# Tuning a nanobody against a DUF1905 protein

The target is a DUF1905 domain-containing protein from Bacteroidota, or possibly one domain of it: MVSFIATLLQFDKQGEKTGWTYIEIPADIAGKIKPGNKKSFRVKGKLDNFSIKAVSVLPMGGGNFILAVNATMRKGIGKRKGAMVKVQLQEDKAEIKLNADLLACLQEDPDAQTHFNKLPKGHQQYFSKWIESAKTEPTKTNRLTKALVALGKGWGFSEMMRAAKKDKEGF

The starting binder is a nanobody: EVQLVESGGGLVQPGGSLRLSCVGSGRNFRPPNVGWYRQAPGQEPEFLARIIRDDITAYADSVKGRFTISRDLAKSTVYLQMDYLKPEDTAVYYCNAVDAESYDDAWGQGTQVTVSS

This is the structural model for those sequences.
Amino acid sequence: MVSFIATLLQFDKQGEKTGWTYIEIPADIAGKIKPGNKKSFRVKGKLDNFSIKAVSVLPMGGGNFILAVNATMRKGIGKRKGAMVKVQLQEDKAEIKLNADLLACLQEDPDAQTHFNKLPKGHQQYFSKWIESAKTEPTKTNRLTKALVALGKGWGFSEMMRAAKKDKEGF
Amino acid sequence: EVQLVESGGGLVQPGGSLRLSCVGSGRNFRPPNVGWYRQAPGQEPEFLARIIRDDITAYADSVKGRFTISRDLAKSTVYLQMDYLKPEDTAVYYCNAVDAESYDDAWGQGTQVTVSS
Repeated sequence: MVSFIATLLQFDKQGEKTGWTYIEIPADIAGKIKPGNKKSFRVKGKLDNFSIKAVSVLPMGGGNFILAVNATMRKGIGKRKGAMVKVQLQEDKAEIKLNADLLACLQEDPDAQTHFNKLPKGHQQYFSKWIESAKTEPTKTNRLTKALVALGKGWGFSEMMRAAKKDKEGF
Repeated sequence: EVQLVESGGGLVQPGGSLRLSCVGSGRNFRPPNVGWYRQAPGQEPEFLARIIRDDITAYADSVKGRFTISRDLAKSTVYLQMDYLKPEDTAVYYCNAVDAESYDDAWGQGTQVTVSS
């Protein structure tokens, strides 16, 4: 757990009223949290006394990162831009769970599994989230089947979705 | 669901230029943060550039001064202008958008950039 003091920052552009509140994580602090890392990662810990988990920190080059402070966090700490916040962070190593049925089926299909494992983690999550978002078991099973067929063809998620659109349009 | 589609990759000679595009699909596409990344064969993905707003951008040291990120919100598009390309820039280029409230992310399928003499 790494502790530091940060100022709540908010960008304000003339004519735009999007309330981006964030804190900067300087490279030396980020290096104490996750040494040698320059990619986005997840953190957990506290802002003042408000607990946070599974929060993405985003690279800004040179080993620097930002952490967006969302509305729930701002309400929890009761602070606005310009205020100082005590920050306590550590890497949140909790794995993002991929759909268990997808993983089980991939174990039975080595070509599809090999292709799936080569995909970036975010692309793997697209398939998993799509299957999990089904509201009925028949829809979930259909999406799982389509995912396995696409992965067996060496396709990514976008290729699969384009093919699904053509099938609906073509009837 | 939000999808991103990269385009503009191709084969180019060293010193050349390419402009990549990242188009968001879905009517609720509102990327507060967009980042460009690349992955060379056998390498981990590398962060390249990020745009939050037109005046809030960041670049990796490896591409600073050569790459420029920009956006056109009316077209739901983010661009990466790549100048003075080198063979080591050869990679699959991905865009990523992360929502600042939910931390949900969207990734594109990637576009190949090959810089060879």

Residues are numbered sequentially along each chain, not by an antibody scheme. Every structure and binding effect here is computed, and none has been measured.

The site centres on strands carrying the target's S56, L58, P59, M60 and A68, bordered by its loop residues F11, W20 and N70. The nanobody's CDRs cover this largely hydrophobic surface, while its framework meets a helix bearing the target's H123 and Y126.

Each mutant is built on the baseline, the best design so far, and compared with it. Mutated residues belong to the binder, and the partners they touch belong to the target.

## 1. I52→L + V98→L + D105→G

I52 in CDR2 rests on the target's F11. In CDR3, V98 lies against L58 and D105 grazes Y126.

The mutant comes out behind in the prediction. The pose shifts, L52 moves to W20, Y22 and M60, and L98 and G105 make only glancing contact. The binder's E101 also loses the target's N70. The rearrangement may cost more than it gains, but no single mutation can be blamed.

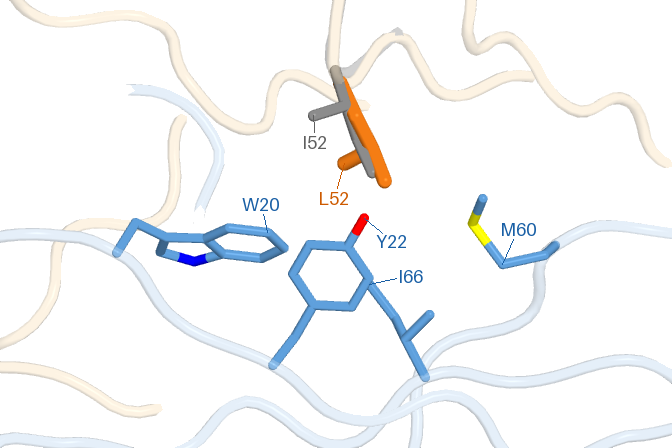
I52→L near W20, Y22, M60 and I66, with the old binder laid onto the new pose; the old side chain is gray, the new one orange and the target blue. Dashes in these pictures mark polar contacts in a single prediction; the text follows the consensus of the predictions, so the two can differ.

## 2. I56→V + E101→K

I56 in CDR2 touches the target's F11. E101 in CDR3 lies against N70 and hydrogen-bonds to it and to the backbone of A71.

This pair is predicted to be strongly deleterious, and the model cannot place the binder reliably. Reversing a charge at a hydrogen-bonding position seems the likelier cause, though the shorter side chain at 56 may contribute.

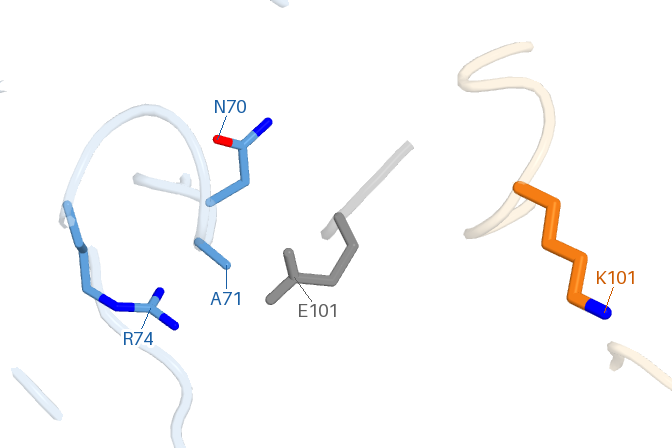
E101→K near the target's N70, A71 and R74, with the mutant laid onto the earlier pose.

## 3. R50→S

R50 in CDR2 stretches across the target's L58 and M60 and hydrogen-bonds to the backbone of P59.

With serine here, the nanobody is far less likely to bind, by the model, and no dependable pose emerges. Arginine offers a long aliphatic stem for packing and a polar tip for hydrogen bonding. Serine is probably too short to do either job.

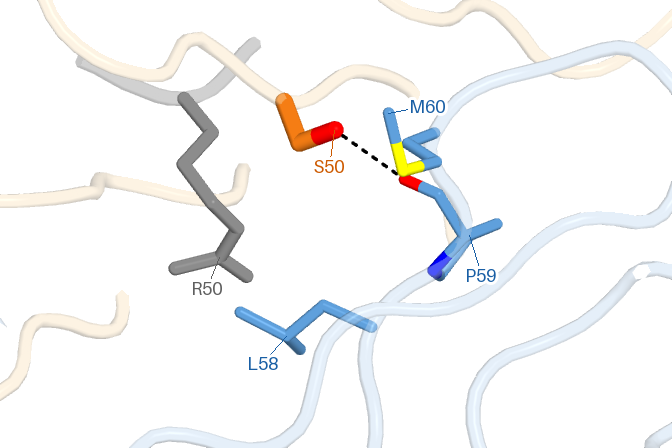
R50→S beside the target's L58, P59 and M60.

## 4. R53→G + I56→R + V98→F

R53 and I56 in CDR2 both lean on the target's F11, while V98 touches L58.

The combination is predicted to be beneficial and becomes the baseline. G53 hardly reaches F11, but R56 forms a salt bridge with E24 and a hydrogen bond with Y22, and F98 covers both L58 and A68. The new charge pair and the broader hydrophobic contact are both plausible contributors.

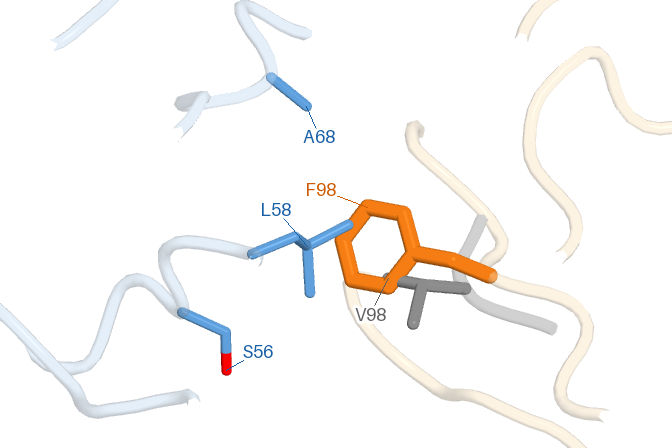
V98→F with the target's S56, L58 and A68.

## 5. A106→G

A106, at the end of CDR3, only brushes the target's Y126.

The change is predicted to be neutral, so alanine stays. G106 makes a backbone hydrogen bond to Y126, but added flexibility may offset it. A new hydrogen bond need not mean a better design.

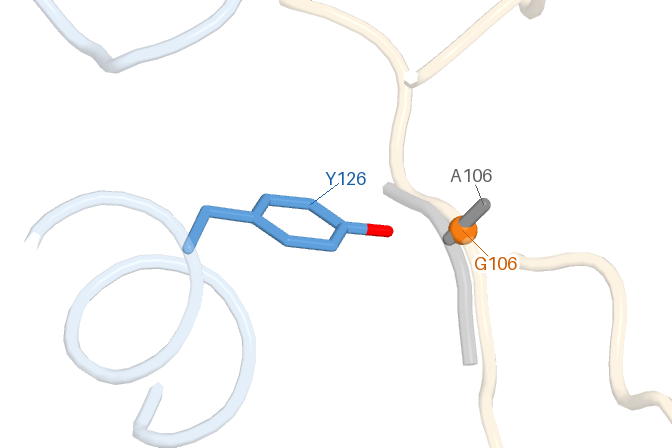
A106→G next to the target's Y126.

## 6. A58→G + Y103→N

A58 in CDR2 sits against the target's M60. Y103 in CDR3 touches V55, A68, N70 and M73 and hydrogen-bonds to the backbone of A68.

This mutant comes out ahead in the prediction, and both mutations are carried forward. G58 keeps little contact with M60, while N103 hydrogen-bonds to the backbone of A54 and S56. The binder's I52 gains the target's Y22 and I66, although its R56 and E101 each give up a hydrogen bond. Asparagine's compact amide may suit the exposed strand backbone, but the glycine could share the credit.

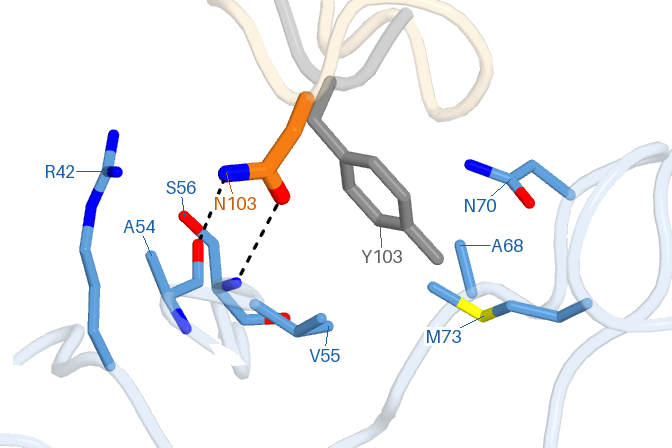
Y103→N among the target's A54, V55, S56, A68, N70 and M73.

## 7. G58→L

G58 has no side chain and only skims the target's M60.

Leucine is predicted to be severely damaging, leaving the model without a convincing complex. Its branched side chain may fit poorly beside M60, or CDR2 may prefer the backbone freedom of glycine. With no reliable structure, the cause remains uncertain.

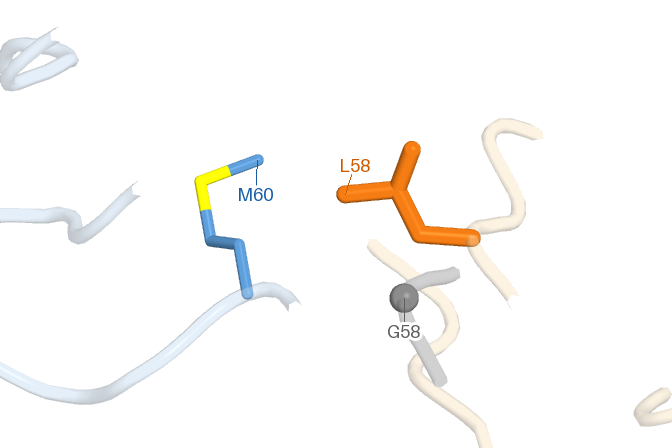
G58→L beside the target's M60.

## 8. R56→K + F98→I

R56 pairs with the target's E24 and leans on M60. F98 lies over S56 and L58.

The model rates this mutant less likely to bind. K56 keeps both of arginine's contacts, but I98 retains only L58. Nearby, the binder's A100, E101 and N103 lose contacts with the target's N70 and A54. This suggests that the ring at 98 helps seat CDR3, although the lysine is not tested separately.

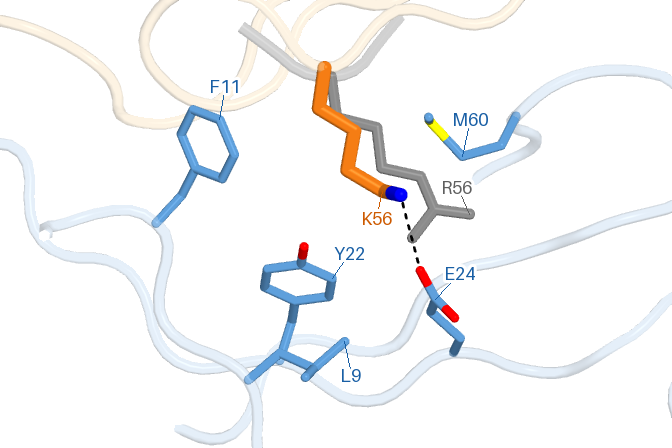
R56→K with the target's Y22, E24 and M60.

## 9. D99→F

D99 in CDR3 makes only marginal contact with the target's W20.

Phenylalanine is predicted to be tolerated but brings no gain, and the baseline keeps aspartate. F99 finds no lasting partner on the target. A hydrophobic ring presumably adds little where it has nothing to bury itself against.

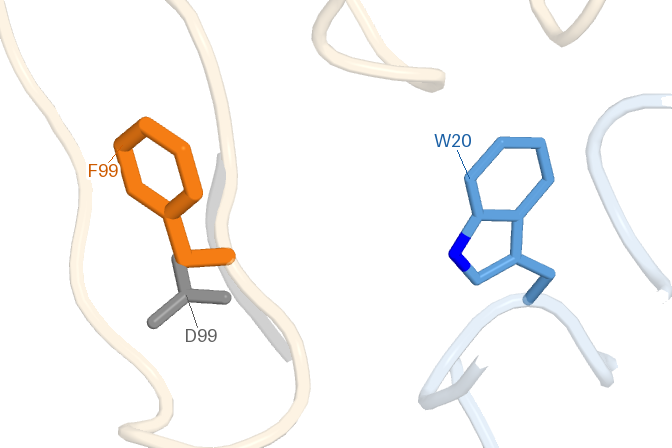
D99→F near the target's W20.

## 10. R50→L + Y59→F + N103→W

R50 spans the target's L58 and M60 and bonds to the backbone of P59. Y59, also in CDR2, grazes M60, G61 and G62. N103 bonds to the backbone of A54 and S56.

The trio falls far behind in the prediction, with no trustworthy pose. Leucine cannot supply arginine's hydrogen bond, and tryptophan replaces a small amide with a bulky ring. Losing R50 may be enough, given mutant 3, but the effects cannot be separated.

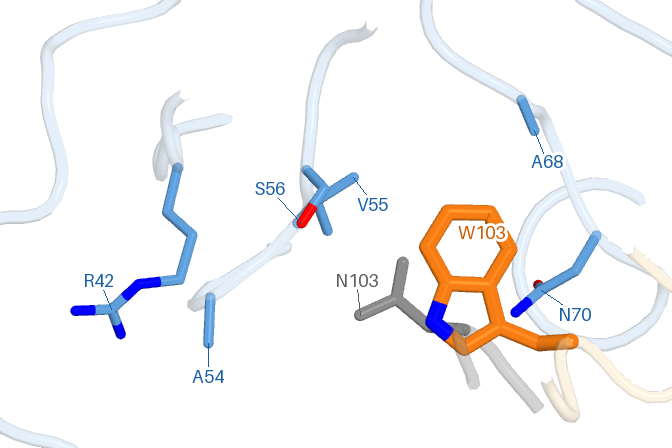
N103→W among the target's R42, A54, V55, S56, A68 and N70.

## 11. N33→F

In the current baseline, N33 in CDR1 lies just within reach of the target's L58 and I66.

This single mutation is predicted to be advantageous and joins the baseline. F33 nestles against Y22, L58, I66 and A68. The target's F11 also changes partners, leaving the binder's I52 for its D54 and L73. The ring probably fills a hydrophobic hollow that the small, polar asparagine leaves mostly empty.

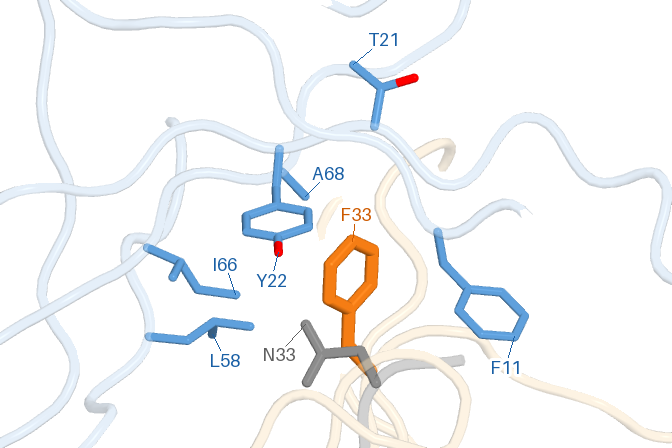
N33→F with the target's F11, Y22, L58, I66 and A68.

## 12. P31→M + F33→Y

P31 in CDR1 lightly touches the target's W20, and F33 sits among Y22, L58, I66 and A68.

Together these mutations are predicted to be deleterious. M31 makes no consistent contact. Y33 hydrogen-bonds to the backbone of T21 and reaches F11 but loses Y22, while the binder's A100 and N103 lose some contact with the target's N70 and S56. The hydroxyl may reposition the ring, or removing proline may loosen the loop.

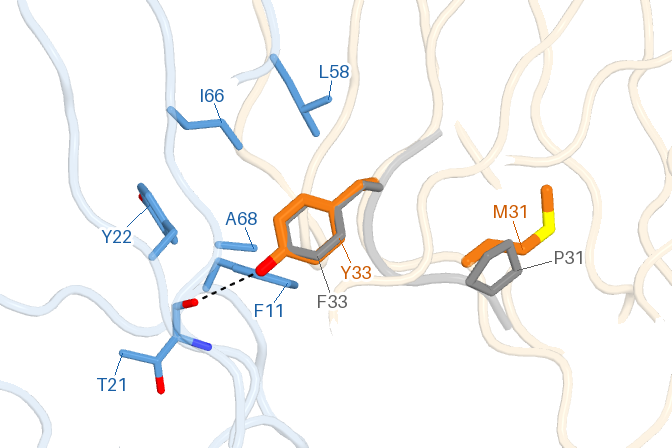
F33→Y and P31→M, shown with the target's F11, T21, Y22, L58, I66 and A68.

## 13. F33→M + N103→T

F33 occupies the hollow around the target's L58. N103 now touches V55 and hydrogen-bonds to S56, as well as to the backbone of A54 and S56.

This version is less likely to bind, by the model. M33 keeps Y22, I66 and A68 but misses L58. T103 loses the strand hydrogen bonds and merely brushes N70. A new salt bridge from the binder's E101 to the target's R74 evidently does not compensate, and either mutation could account for the decline.

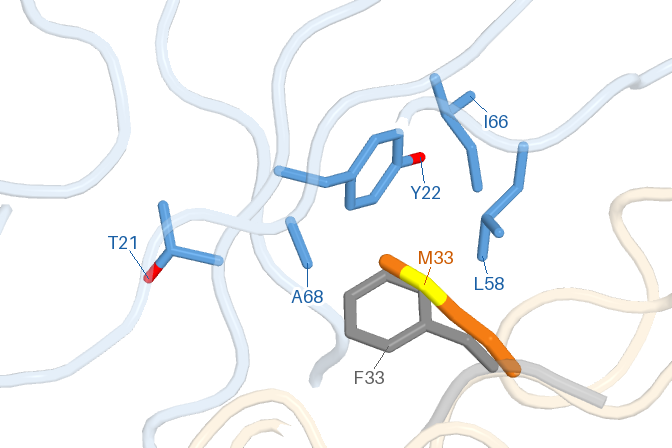
F33→M with the target's Y22, L58, I66 and A68.

## 14. A100→W

A100 in CDR3 rests against the target's N70 and hydrogen-bonds to it through its own backbone.

Tryptophan comes out behind in the prediction. W100 spreads over G19, W20, T21, A68 and V69, but the N70 contacts disappear, as does the bond from the binder's E101 to the target's A71. The large ring seems to win new surface at the expense of the loop's existing fit.

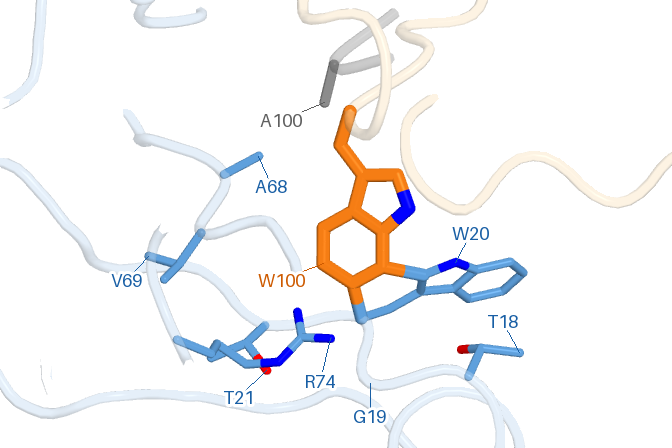
A100→W among the target's G19, W20, T21, A68 and V69.

## 15. P32→V + G53→F + A106→F

P32 in CDR1 lies against the target's W20. G53 is in slight contact with F11 and W20, and A106 with Y126.

The set is predicted to be damaging. F53 does engage F11 and W20, but V32 loses its hold on the target and F106 still only grazes Y126. The salt bridge between the binder's D54 and the target's K13 also goes. Lost proline packing and a disturbed CDR2 are both possible causes.

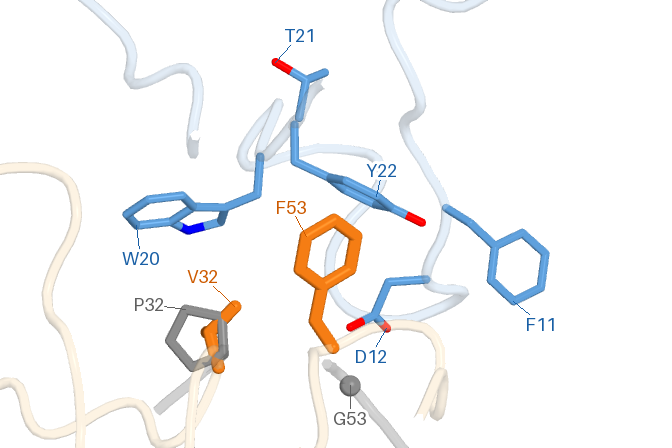
G53→F and P32→V, shown with the target's F11, W20 and Y22.

## 16. G58→F

G58 again offers only a faint contact with the target's M60.

With phenylalanine, the design trails the baseline in the prediction. F58 meets M60 and I66, but the binder's R50 and I52 both lose M60, so the ring appears to displace its neighbours. Leucine fares worse in mutant 7 despite being smaller, which suggests that shape matters as well as bulk.

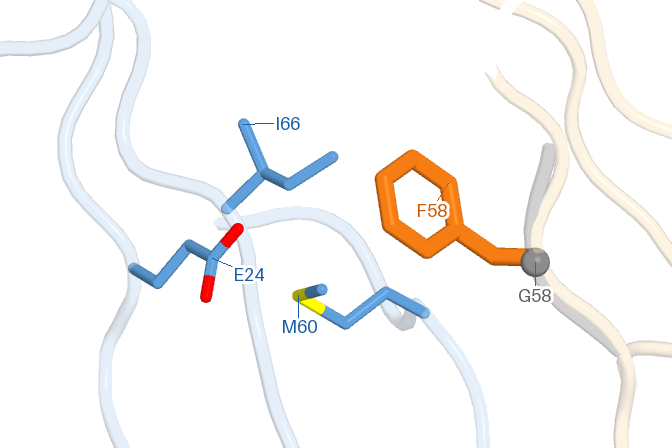
G58→F near the target's E24, M60 and I66, with the old binder laid onto the new pose.

## 17. F98→Y

F98 covers the target's S56, L58 and A68.

The predicted effect is neutral, and phenylalanine is retained. Y98 touches the same residues, though the binder's N103 slips off the target's V55. The aromatic ring appears to do the work here, with the hydroxyl adding little.

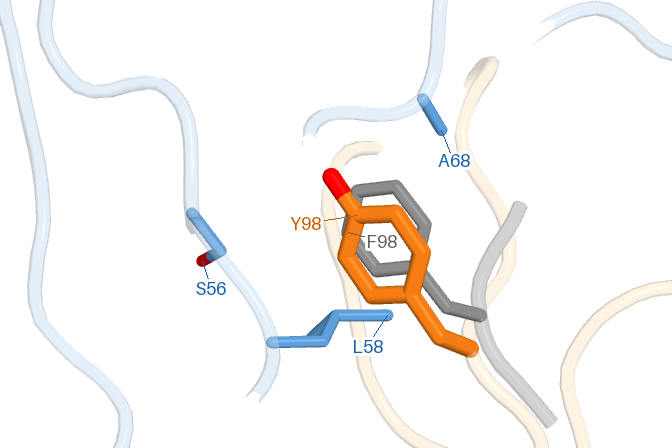
F98→Y with the target's S56, L58 and A68.

## What this target wants

The best design is mutant 11, which carries N33→F + R53→G + I56→R + A58→G + V98→F + Y103→N. It is far ahead of the start in the prediction, and its interface is modelled with confidence.

Its sequence is: EVQLVESGGGLVQPGGSLRLSCVGSGRNFRPPFVGWYRQAPGQEPEFLARIIGDDRTGYADSVKGRFTISRDLAKSTVYLQMDYLKPEDTAVYYCNAFDAESNDDAWGQGTQVTVSS

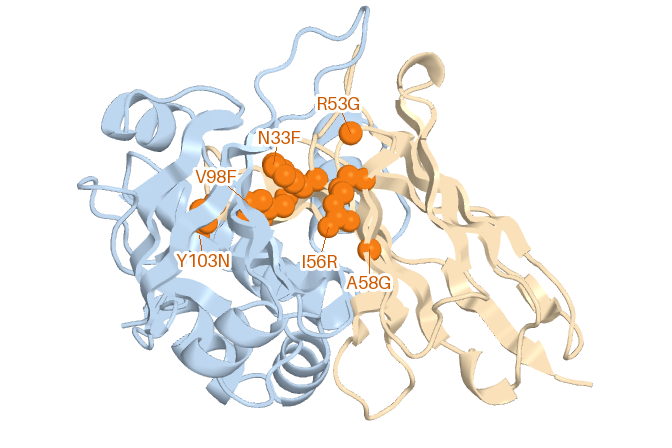
The whole final complex, with the target in pale blue, the binder in pale orange and side chains that differ from the start as orange spheres.

The predictions favor aromatic rings over the target's hydrophobic strands. Phenylalanine at binder position 33 fills the space by Y22, L58, I66 and A68, and is the only gain traced to a single mutation. At 98, phenylalanine or tyrosine covers S56, L58 and A68.

Around that core, they favor polar groups with well-placed partners. The binder's R50 reaches the target's P59 backbone, and both mutants that replace it lose a reliable pose. A positive side chain at 56 pairs with the target's E24, asparagine at 103 bonds to its A54 and S56, and glutamate at 101 meets its N70 and A71. The evidence for these three comes from combined mutations. The binder's W107 and G108, never varied, stay against the target's H123 and Y126 helix.

Finally, the predictions favor keeping binder positions 58 and 100 small, and give no reason to replace the prolines at 31 and 32. Avoid bulk that pushes neighbours off their partners, and expect little from a hydrophobic side chain that finds no surface to cover.